Researcher: A tyrosine among leucines and an isoleucine marks this site on the target, a PTS EIIB type-4 domain-containing protein from Bacillota.

The target sequence is: MKEIKLVRIDDRLLHTQIILFWLKKFNINTIYIINNQLAKNKYLCQIYQLSTPPHISLKIFSIEQAIAYVNNQKNHRSSLRIMVLIKNLTNLVTLHKAGFLIDTVQIGGGILENVKSKRQVTNYILTKYHDEISYLISSNINIYCQNATDSEKIYIHTNHK

The starting minibinder, of 63 residues, is: MTEEEELIEILKKLKKEKKETGEEDEEYEMMKNASLAALARIKGIDNQDEINELFDEIMEEVE

Here is the predicted structure of the unmutated complex.
């Protein structure tokens, strides 16, 4: 979907690095968060609204709601510049199998904390998310890790092909 | 009560609840991270060190 500018996996979901830096970097005007636990917690959703700058639209979906949204593509607007936030790669794979069109995914958040080298990041991610990474790569989806906007991108590859 | 004051009270309540449950659950982390982001936005703070100092000050008041 050309309106989607960034698909980010972040185990912290919405936090200061996103609000202060990532929204600006990708010129985002709309945030989609896809998370079952968040979508059914109205109080937490209100806090998420408060954390979102007032000129940016926030929408929070369960996985089921997000799949229904993809199946009804009449909701697309050409002026949208969307960041999609998802807590883990497992949920991203579910969404992709249901028809989400994704070409690149960014991995960030606490999962990258205290990792110092490309090798350590790659090894950790491939070990933790082996099946998900294999699926995404086989689907021609680019995967990179980048926690902060000024951090180096670390692309995830496999050589099984 | 201002939005700022409400967010501060939320953070104080979260610390008290974590102390009582001892859990690192997902809802606690999500609410903490979003509340800190909201405070940073409202106060015009764009520096992670200042955000960390603000959080530490709030957490000291719970003790």
């Amino acid at each position: 979907m050309k309106e989607i500018k960034l698909v980010r996996i972040d185990d912290r979901l919405l936090h200061t690095q996103i609000i202060l830096f990532w929204l600006k970097k990708f010129n985002i005007n709309t945030i989609y968060i896809i998370n079952n636990q968040l979508a059914k917690n109205k109080y937490l959703c209100q806090i998420y609204q408060l954390s979102t700058p007032p000129h940016i639209s926030l929408k929070i979906f369960s996985i089921e709601q997000a799949i229904a949204y993809v199946n009804n593509q009449k909701n697309h607007r050409s002026s949208l510049r969307i960041m999609v936030l998802i807590k883990n790669l497992t949920n991203l794979v579910t969404l992709h199998k249901a028809g989400f069109l994704i070409d690149t995914v960014q991995i960030g958040g606490g999962i990258l904390e205290n990792v110092k080298s490309k090798r350590q990041v790659t090894n950790y991610i491939l070990t933790k998310y082996h099946d998900e990474i294999s699926y995404l790569i086989s689907s021609n989806i680019n995967i990179y890790c980048q926690n902060a906007t000024d951090s180096e991108k670390i692309y995830i590859h496999t050589n099984h092909k | 009560m201002t939005e700022e004051e409400e967010l501060i009270e939320i953070l104080k309540k979260l610390k008290k609840e974590k102390k009582e449950t001892g859990e690192e659950d997902e809802e606690y982390e999500m609410m903490k991270n979003a509340s800190l982001a909201a405070l940073a936005r409202i106060k015009g703070i764009d520096n992670q060190d200042e955000i960390n100092e603000l959080f530490d000050e709030i957490m000291e008041e719970v003790e």

Modeller: That tyrosine is target Y48, and binder M30 and A34 lie against it from helix 2. Every structure and outcome here is predicted, and none comes from measurement. Each variant is compared with the parent sequence, the best design so far.

Researcher: Does binding get worse or better with the binder edits E27L and A34V?

Modeller: Worse, the predictions say. On helix 2, leucine gives up the glutamate's hydrogen bond to target N41, while valine still meets target Y48. Either the lost bond or the added bulk could be responsible.

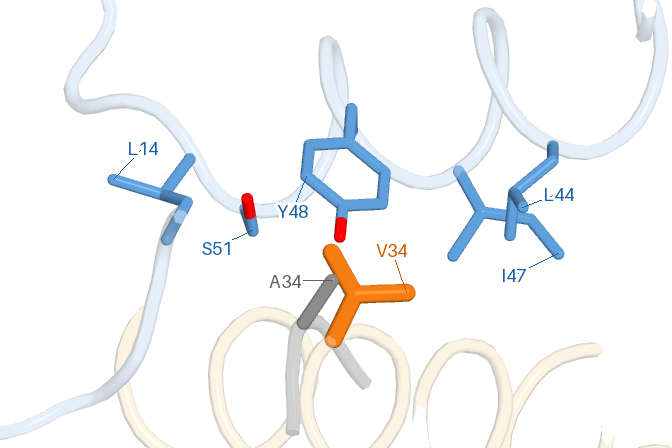
Binder edit A34V, old side chain gray and new orange, with target L14, Y48 and S51 in blue. Dashes in these pictures mark polar contacts in a single prediction; a bond that most other predictions lack is treated as absent in the text.

Researcher: What's the verdict on L7Y, M31R and D46W?

Modeller: Unfavourable, with far weaker predicted binding. Binder M31 originally rests on target Y43 and L44, where a charge may be unwelcome. The variant has no reliable pose, however, and the two new aromatics could also contribute.

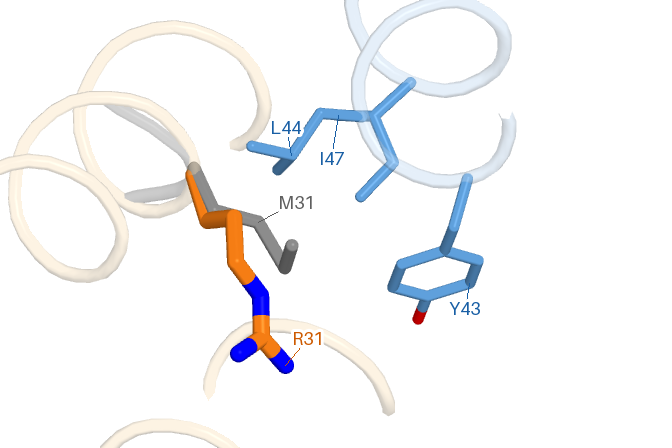
M31R beside target Y43, L44 and I47.

Researcher: Do L7V, S35Y and R41I improve affinity?

Modeller: No, predicted affinity drops sharply. Binder R41 hydrogen-bonds to the backbone of target L50 and leans on target T52 and P53. Isoleucine cannot make that bond, but with the variant's placement uncertain, the cause stays open.

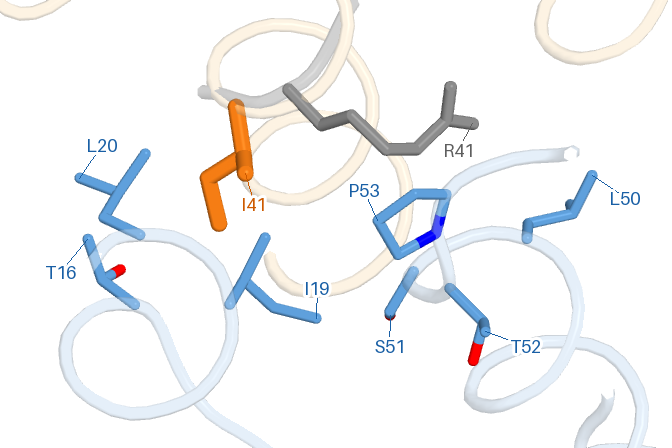
R41I with target L50, T52 and P53.

Researcher: Is binding worse or better with A38V and R41M?

Modeller: Far worse, by prediction. The original residues together cover target L50 through P53. A branched valine might crowd that stretch, and methionine lacks arginine's hydrogen-bond donors, but no dependable structure supports either explanation.

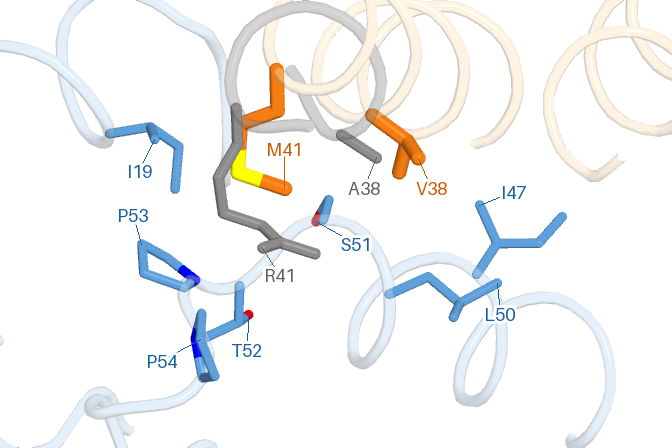
R41M and A38V near target L50, S51 and P53.

Researcher: What's the verdict on M31Y and A38L?

Modeller: Neutral. Predicted binding is about the same. The tyrosine keeps methionine's contacts with target Y43 and L44 and adds I47. The leucine stays against target L50 and S51, its backbone now bonding to the serine. Other contacts come and go, and neither edit is kept.

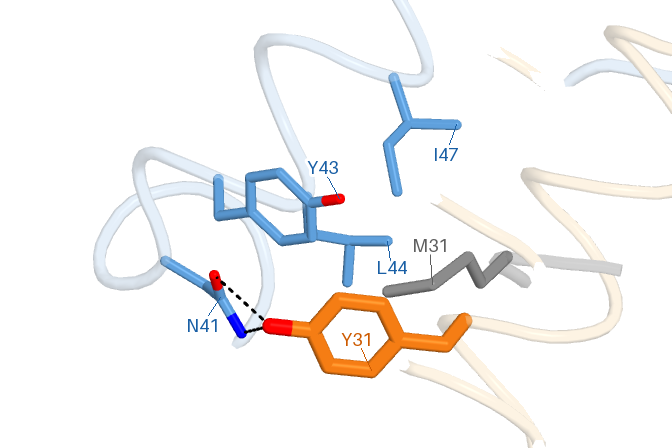
M31Y with target Y43, L44 and I47.

Researcher: Does affinity improve with N33H, A37N and Q48H?

Modeller: No, computed affinity is steady. The new asparagine hydrogen-bonds to the backbone of target L14, but binder position 33 leaves target H15 and position 48 loses its bond to target T16. Gain and loss may cancel.

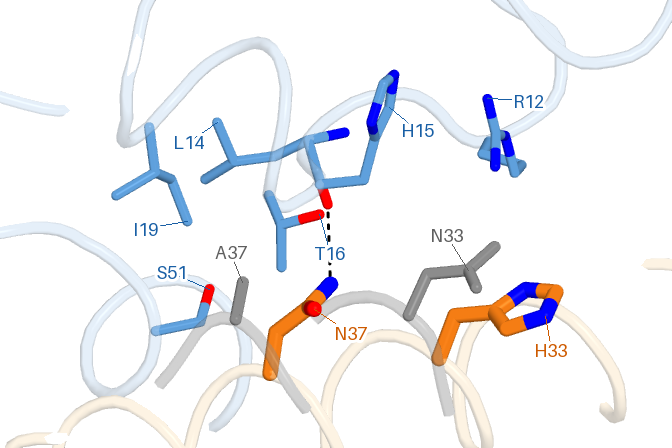
A37N and N33H near target R12, L14 and H15.

Researcher: Do A37D, I45M and I51T make binding worse or better?

Modeller: Worse, in the model. Aspartate forms a salt bridge with target R12, yet target T16 loses both its packing against binder I51 and its hydrogen bond from binder Q48. The charge pair apparently cannot make up for the other changes.

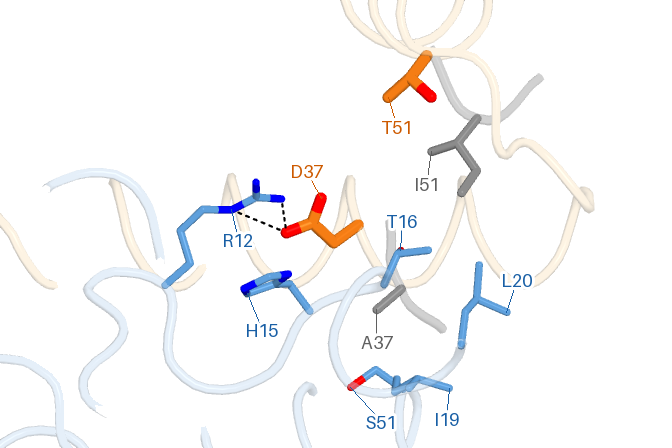
A37D and I51T with target R12, H15 and T16.

Researcher: What's the verdict on A38T and I51H?

Modeller: Unfavourable, with weaker binding expected. Threonine hydrogen-bonds to the backbone of target S51 and histidine to target T16, but binder positions 3 and 38 leave target L50, and binder Q48 loses its bond. New hydrogen bonds may gain little because polar groups must first shed water.

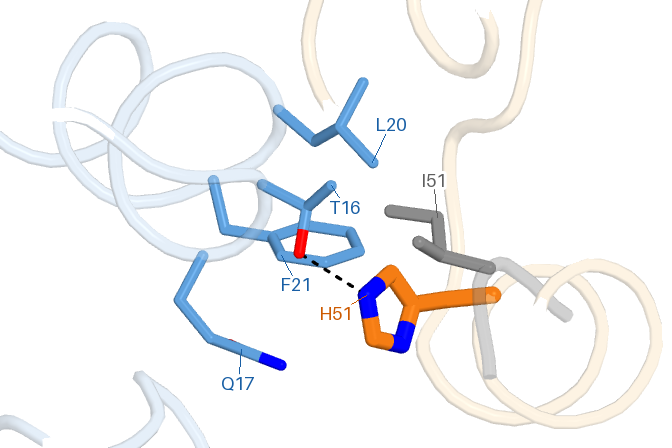
I51H near target T16 and F21, with the old binder laid onto the new pose.

Researcher: Can you tell me whether M30L and R41Q improve affinity?

Modeller: No, predicted affinity holds level. Leucine retains target L13 and L44, trading Q37 and Y48 for R12. Glutamine lies against target S51 and P53 without arginine's bond to target L50, which suggests that bond is dispensable.

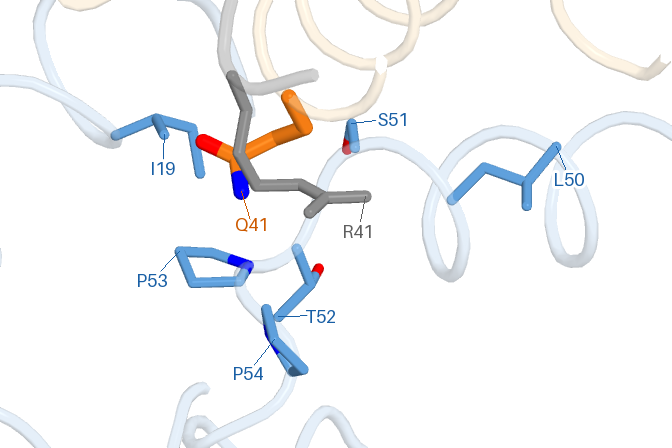
R41Q beside target L50, S51 and P53.

Researcher: Is the variant with M31K, N33Y and S35K worse or better?

Modeller: Far worse, as predicted binding goes. Two lysines arrive near target Y43, L44 and I47, and a larger ring replaces the asparagine against target H15. Charge beside that hydrophobic patch is a plausible cost, though no trustworthy pose emerges.

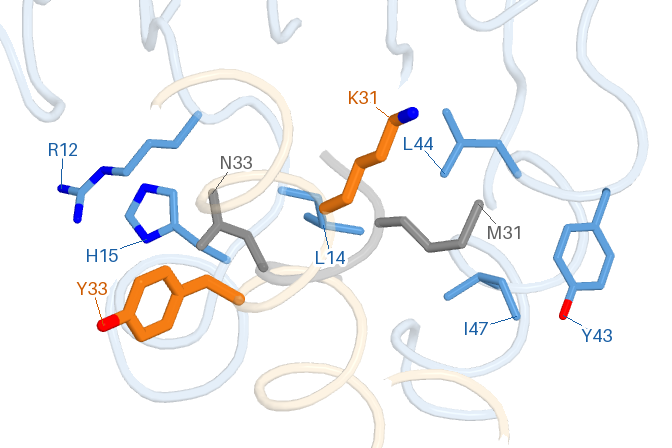
N33Y and M31K near target H15, Y43 and L44, with the variant laid onto the earlier design's pose.

Researcher: Your verdict on R41I, D46V and Q48E?

Modeller: Unfavourable, with much weaker computed binding. The edits replace the residues that hydrogen-bond to target L50 and T16, along with a loop aspartate grazing target L20 and F21. The variant cannot be placed reliably, so contacts don't settle the cause.

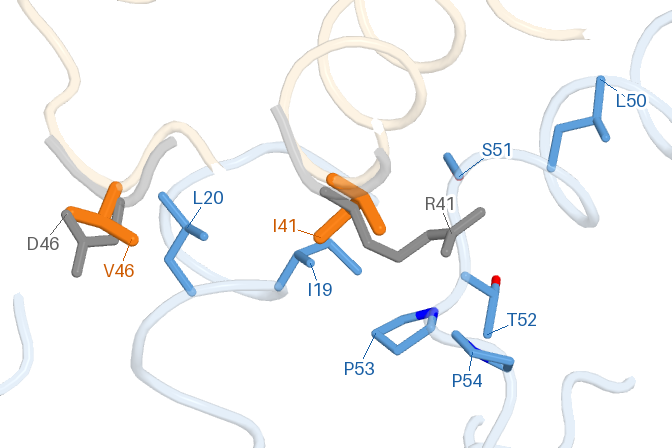
R41I and D46V with target L20, L50 and P53.

Researcher: Do I10M and I51M raise affinity?

Modeller: No, modelled affinity drops. The isoleucines, on helices 1 and 3, rest on target I47 and T16 respectively. Flexible methionines may hold those spots less firmly, but their arrangement is uncertain.

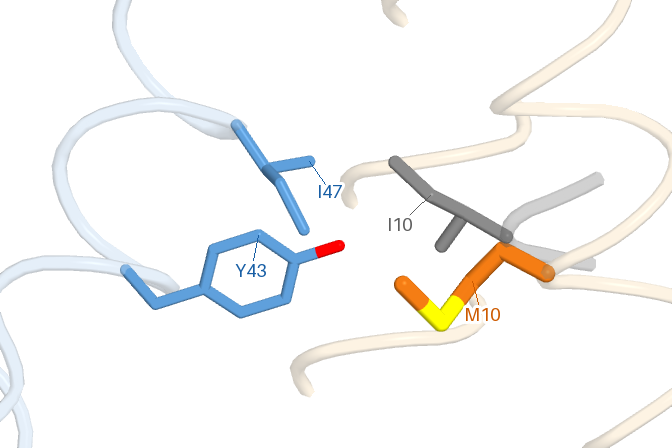
I10M beside target Y43 and I47.

Researcher: Does binding get worse or better with E3V, I10W and R41N?

Modeller: Far worse is the prediction. The original residues meet target I47, L50, T52 and P53. Tryptophan may be too bulky or asparagine too short, but there is no credible pose to judge from.

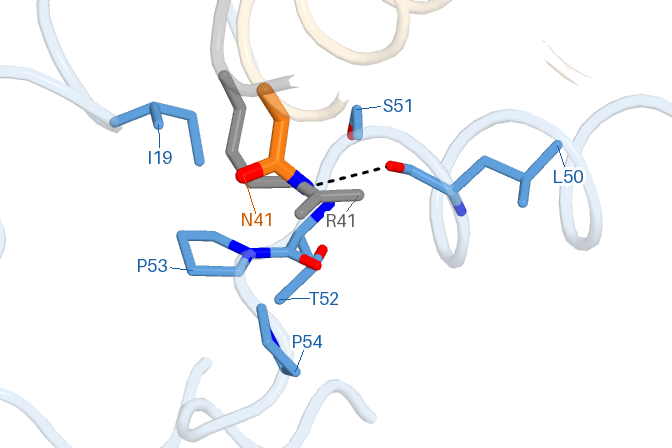
R41N near target L50, T52 and P53.

Researcher: What's the verdict on E24D, R41Y and I42M?

Modeller: Favourable: predicted binding improves greatly, and this variant becomes the parent sequence. Tyrosine gives up arginine's hydrogen bond and settles against target I19, L20 and P53, a nonpolar surface suited to a ring. Binder A34 gains backbone hydrogen bonds with target L14 and S51, while binder Q48 loses its bond. Neither other edited residue makes steady target contact, so tyrosine is the likeliest contributor, though no variant isolates it.

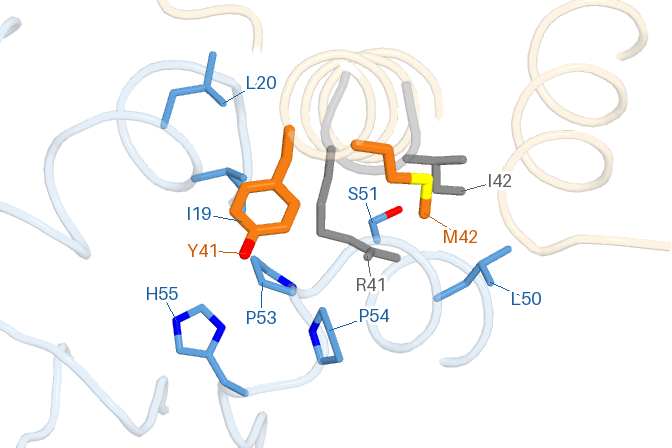
R41Y and I42M with target I19, L20 and P53.

Researcher: Does adding N33H and A38G improve affinity?

Modeller: Yes, predicted affinity improves, and both join the parent sequence. Histidine keeps the contact with target H15 and adds R12, while glycine all but withdraws from target S51. Binder Y41 shifts from target L20 to P54. Removing a methyl may let helix 2 settle differently, but the two effects cannot be separated.

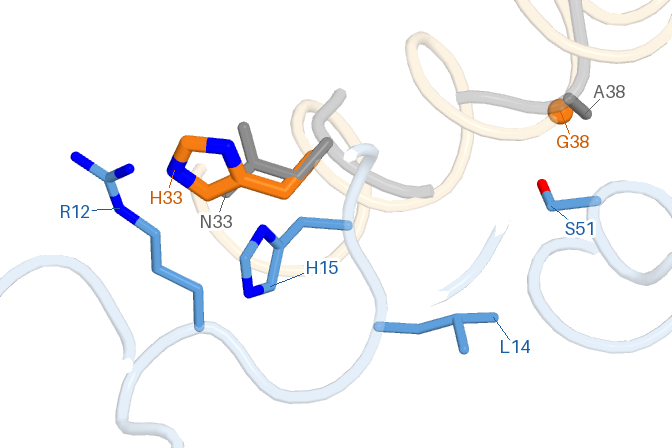
N33H and A38G beside target R12, H15 and S51.

Researcher: Is binding worse or better with E3K, K13T and A34P?

Modeller: Worse, by prediction. Proline still meets target Y48, but alanine's backbone-to-backbone bond with target L14 disappears, as fits a residue with no amide hydrogen. That is a plausible cause, since contacts at the other two positions are unchanged.

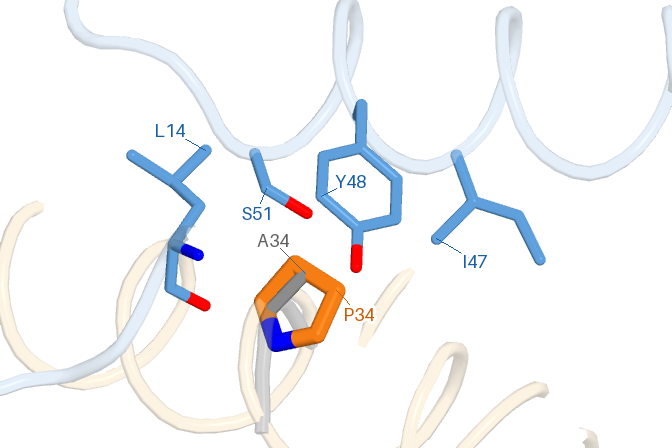
A34P with target L14, Y48 and S51.

Researcher: What's the verdict on L7M and E27H?

Modeller: Unfavourable, with far weaker modelled binding. Methionine leaves target L50, and histidine exchanges the bond to target N41 for contact with target L44. Binder M30 also loses target L38 and L44, so disturbed hydrophobic packing may explain the drop.

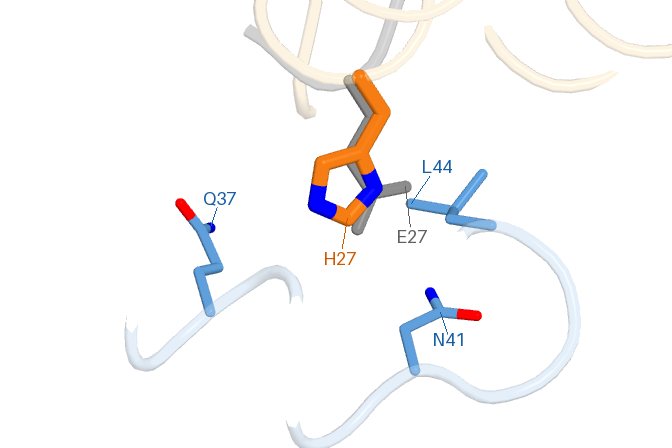
E27H near target Q37, N41 and L44.

Researcher: Can you tell me whether A34R and I45R improve affinity?

Modeller: No, expected affinity falls steeply. Binder A34 fits closely against target L14 and Y48, whereas binder I45 only brushes target L20. Arginine probably has no room at position 34, although the variant's pose is unresolved.

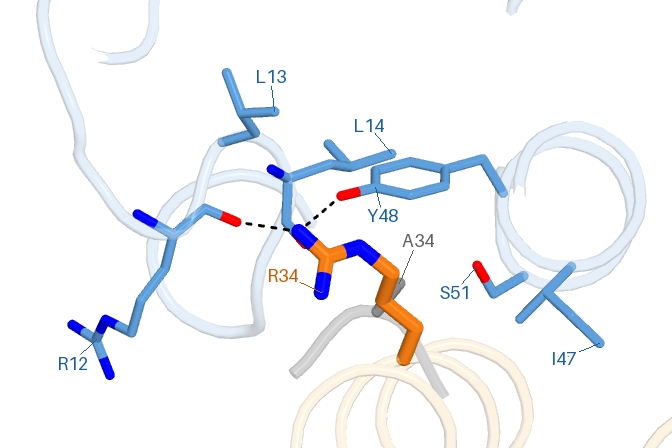
A34R with target L14, Y48 and S51.

Researcher: Does binding get worse or better with E6K, L14F and E27L?

Modeller: Better, the predictions say, and all three are kept. Binder position 14 previously has no steady contact, but phenylalanine reaches target Y43, L44 and I47. Lysine lies along target L50, and binder L7 and I10 gain contacts too. This broader helix 1 packing may outweigh the lost hydrogen bond to target N41.

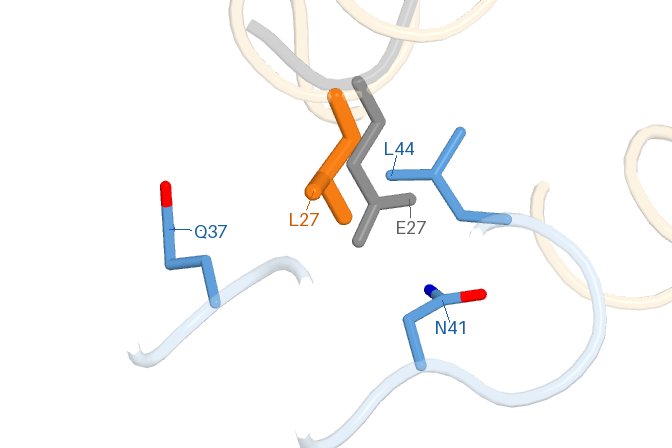
E27L beside target Q37, N41 and L44.

Researcher: Which design is best overall?

Modeller: The one carrying E6K, L14F, E24D, E27L, N33H, A38G, R41Y and I42M. It is predicted to bind far better than the start, with a confidently modelled interface.

Its sequence is: MTEEEKLIEILKKFKKEKKETGEDDELYEMMKHASLAGLAYMKGIDNQDEINELFDEIMEEVE

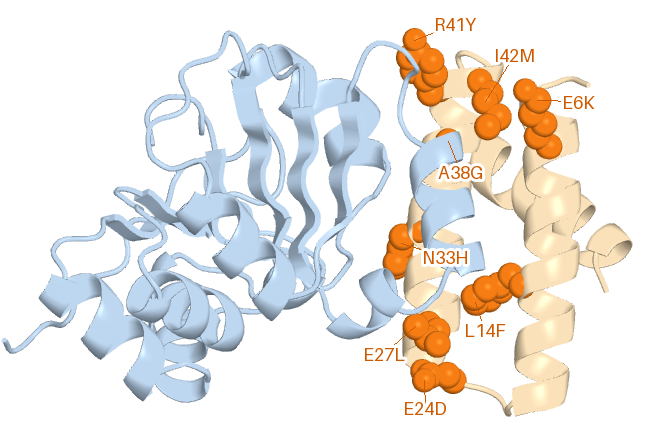
The whole final complex, target pale blue and binder pale orange, with side chains that differ from the start as orange spheres.

Researcher: What does this target want from a binder?

Modeller: The predictions favour a closely seated helix 2. Binder position 34 suits alanine, small enough to sit against target Y48 while its backbone bonds to target L14 and S51. Around it, binder M30 and M31 cover target L44, binder H33 meets target R12, binder A37 touches target H15 and I19, and binder E26 pairs with target K87. Glycine is accommodated at 38, and the favoured residue at 41 is tyrosine, against target I19, P53 and P54.

On helix 1, they favour hydrophobic side chains at 7, 10 and 11 and an aromatic at 14, covering the patch around target Y43 and I47.

They disfavour variants with valine, proline or arginine at binder position 34, positive charge at 31, isoleucine, methionine or asparagine at 41, or replacements for I10 and I51, though each of these comes with other edits. Overall, well-fitted nonpolar packing fares better in the predictions than extra side-chain hydrogen bonds or salt bridges.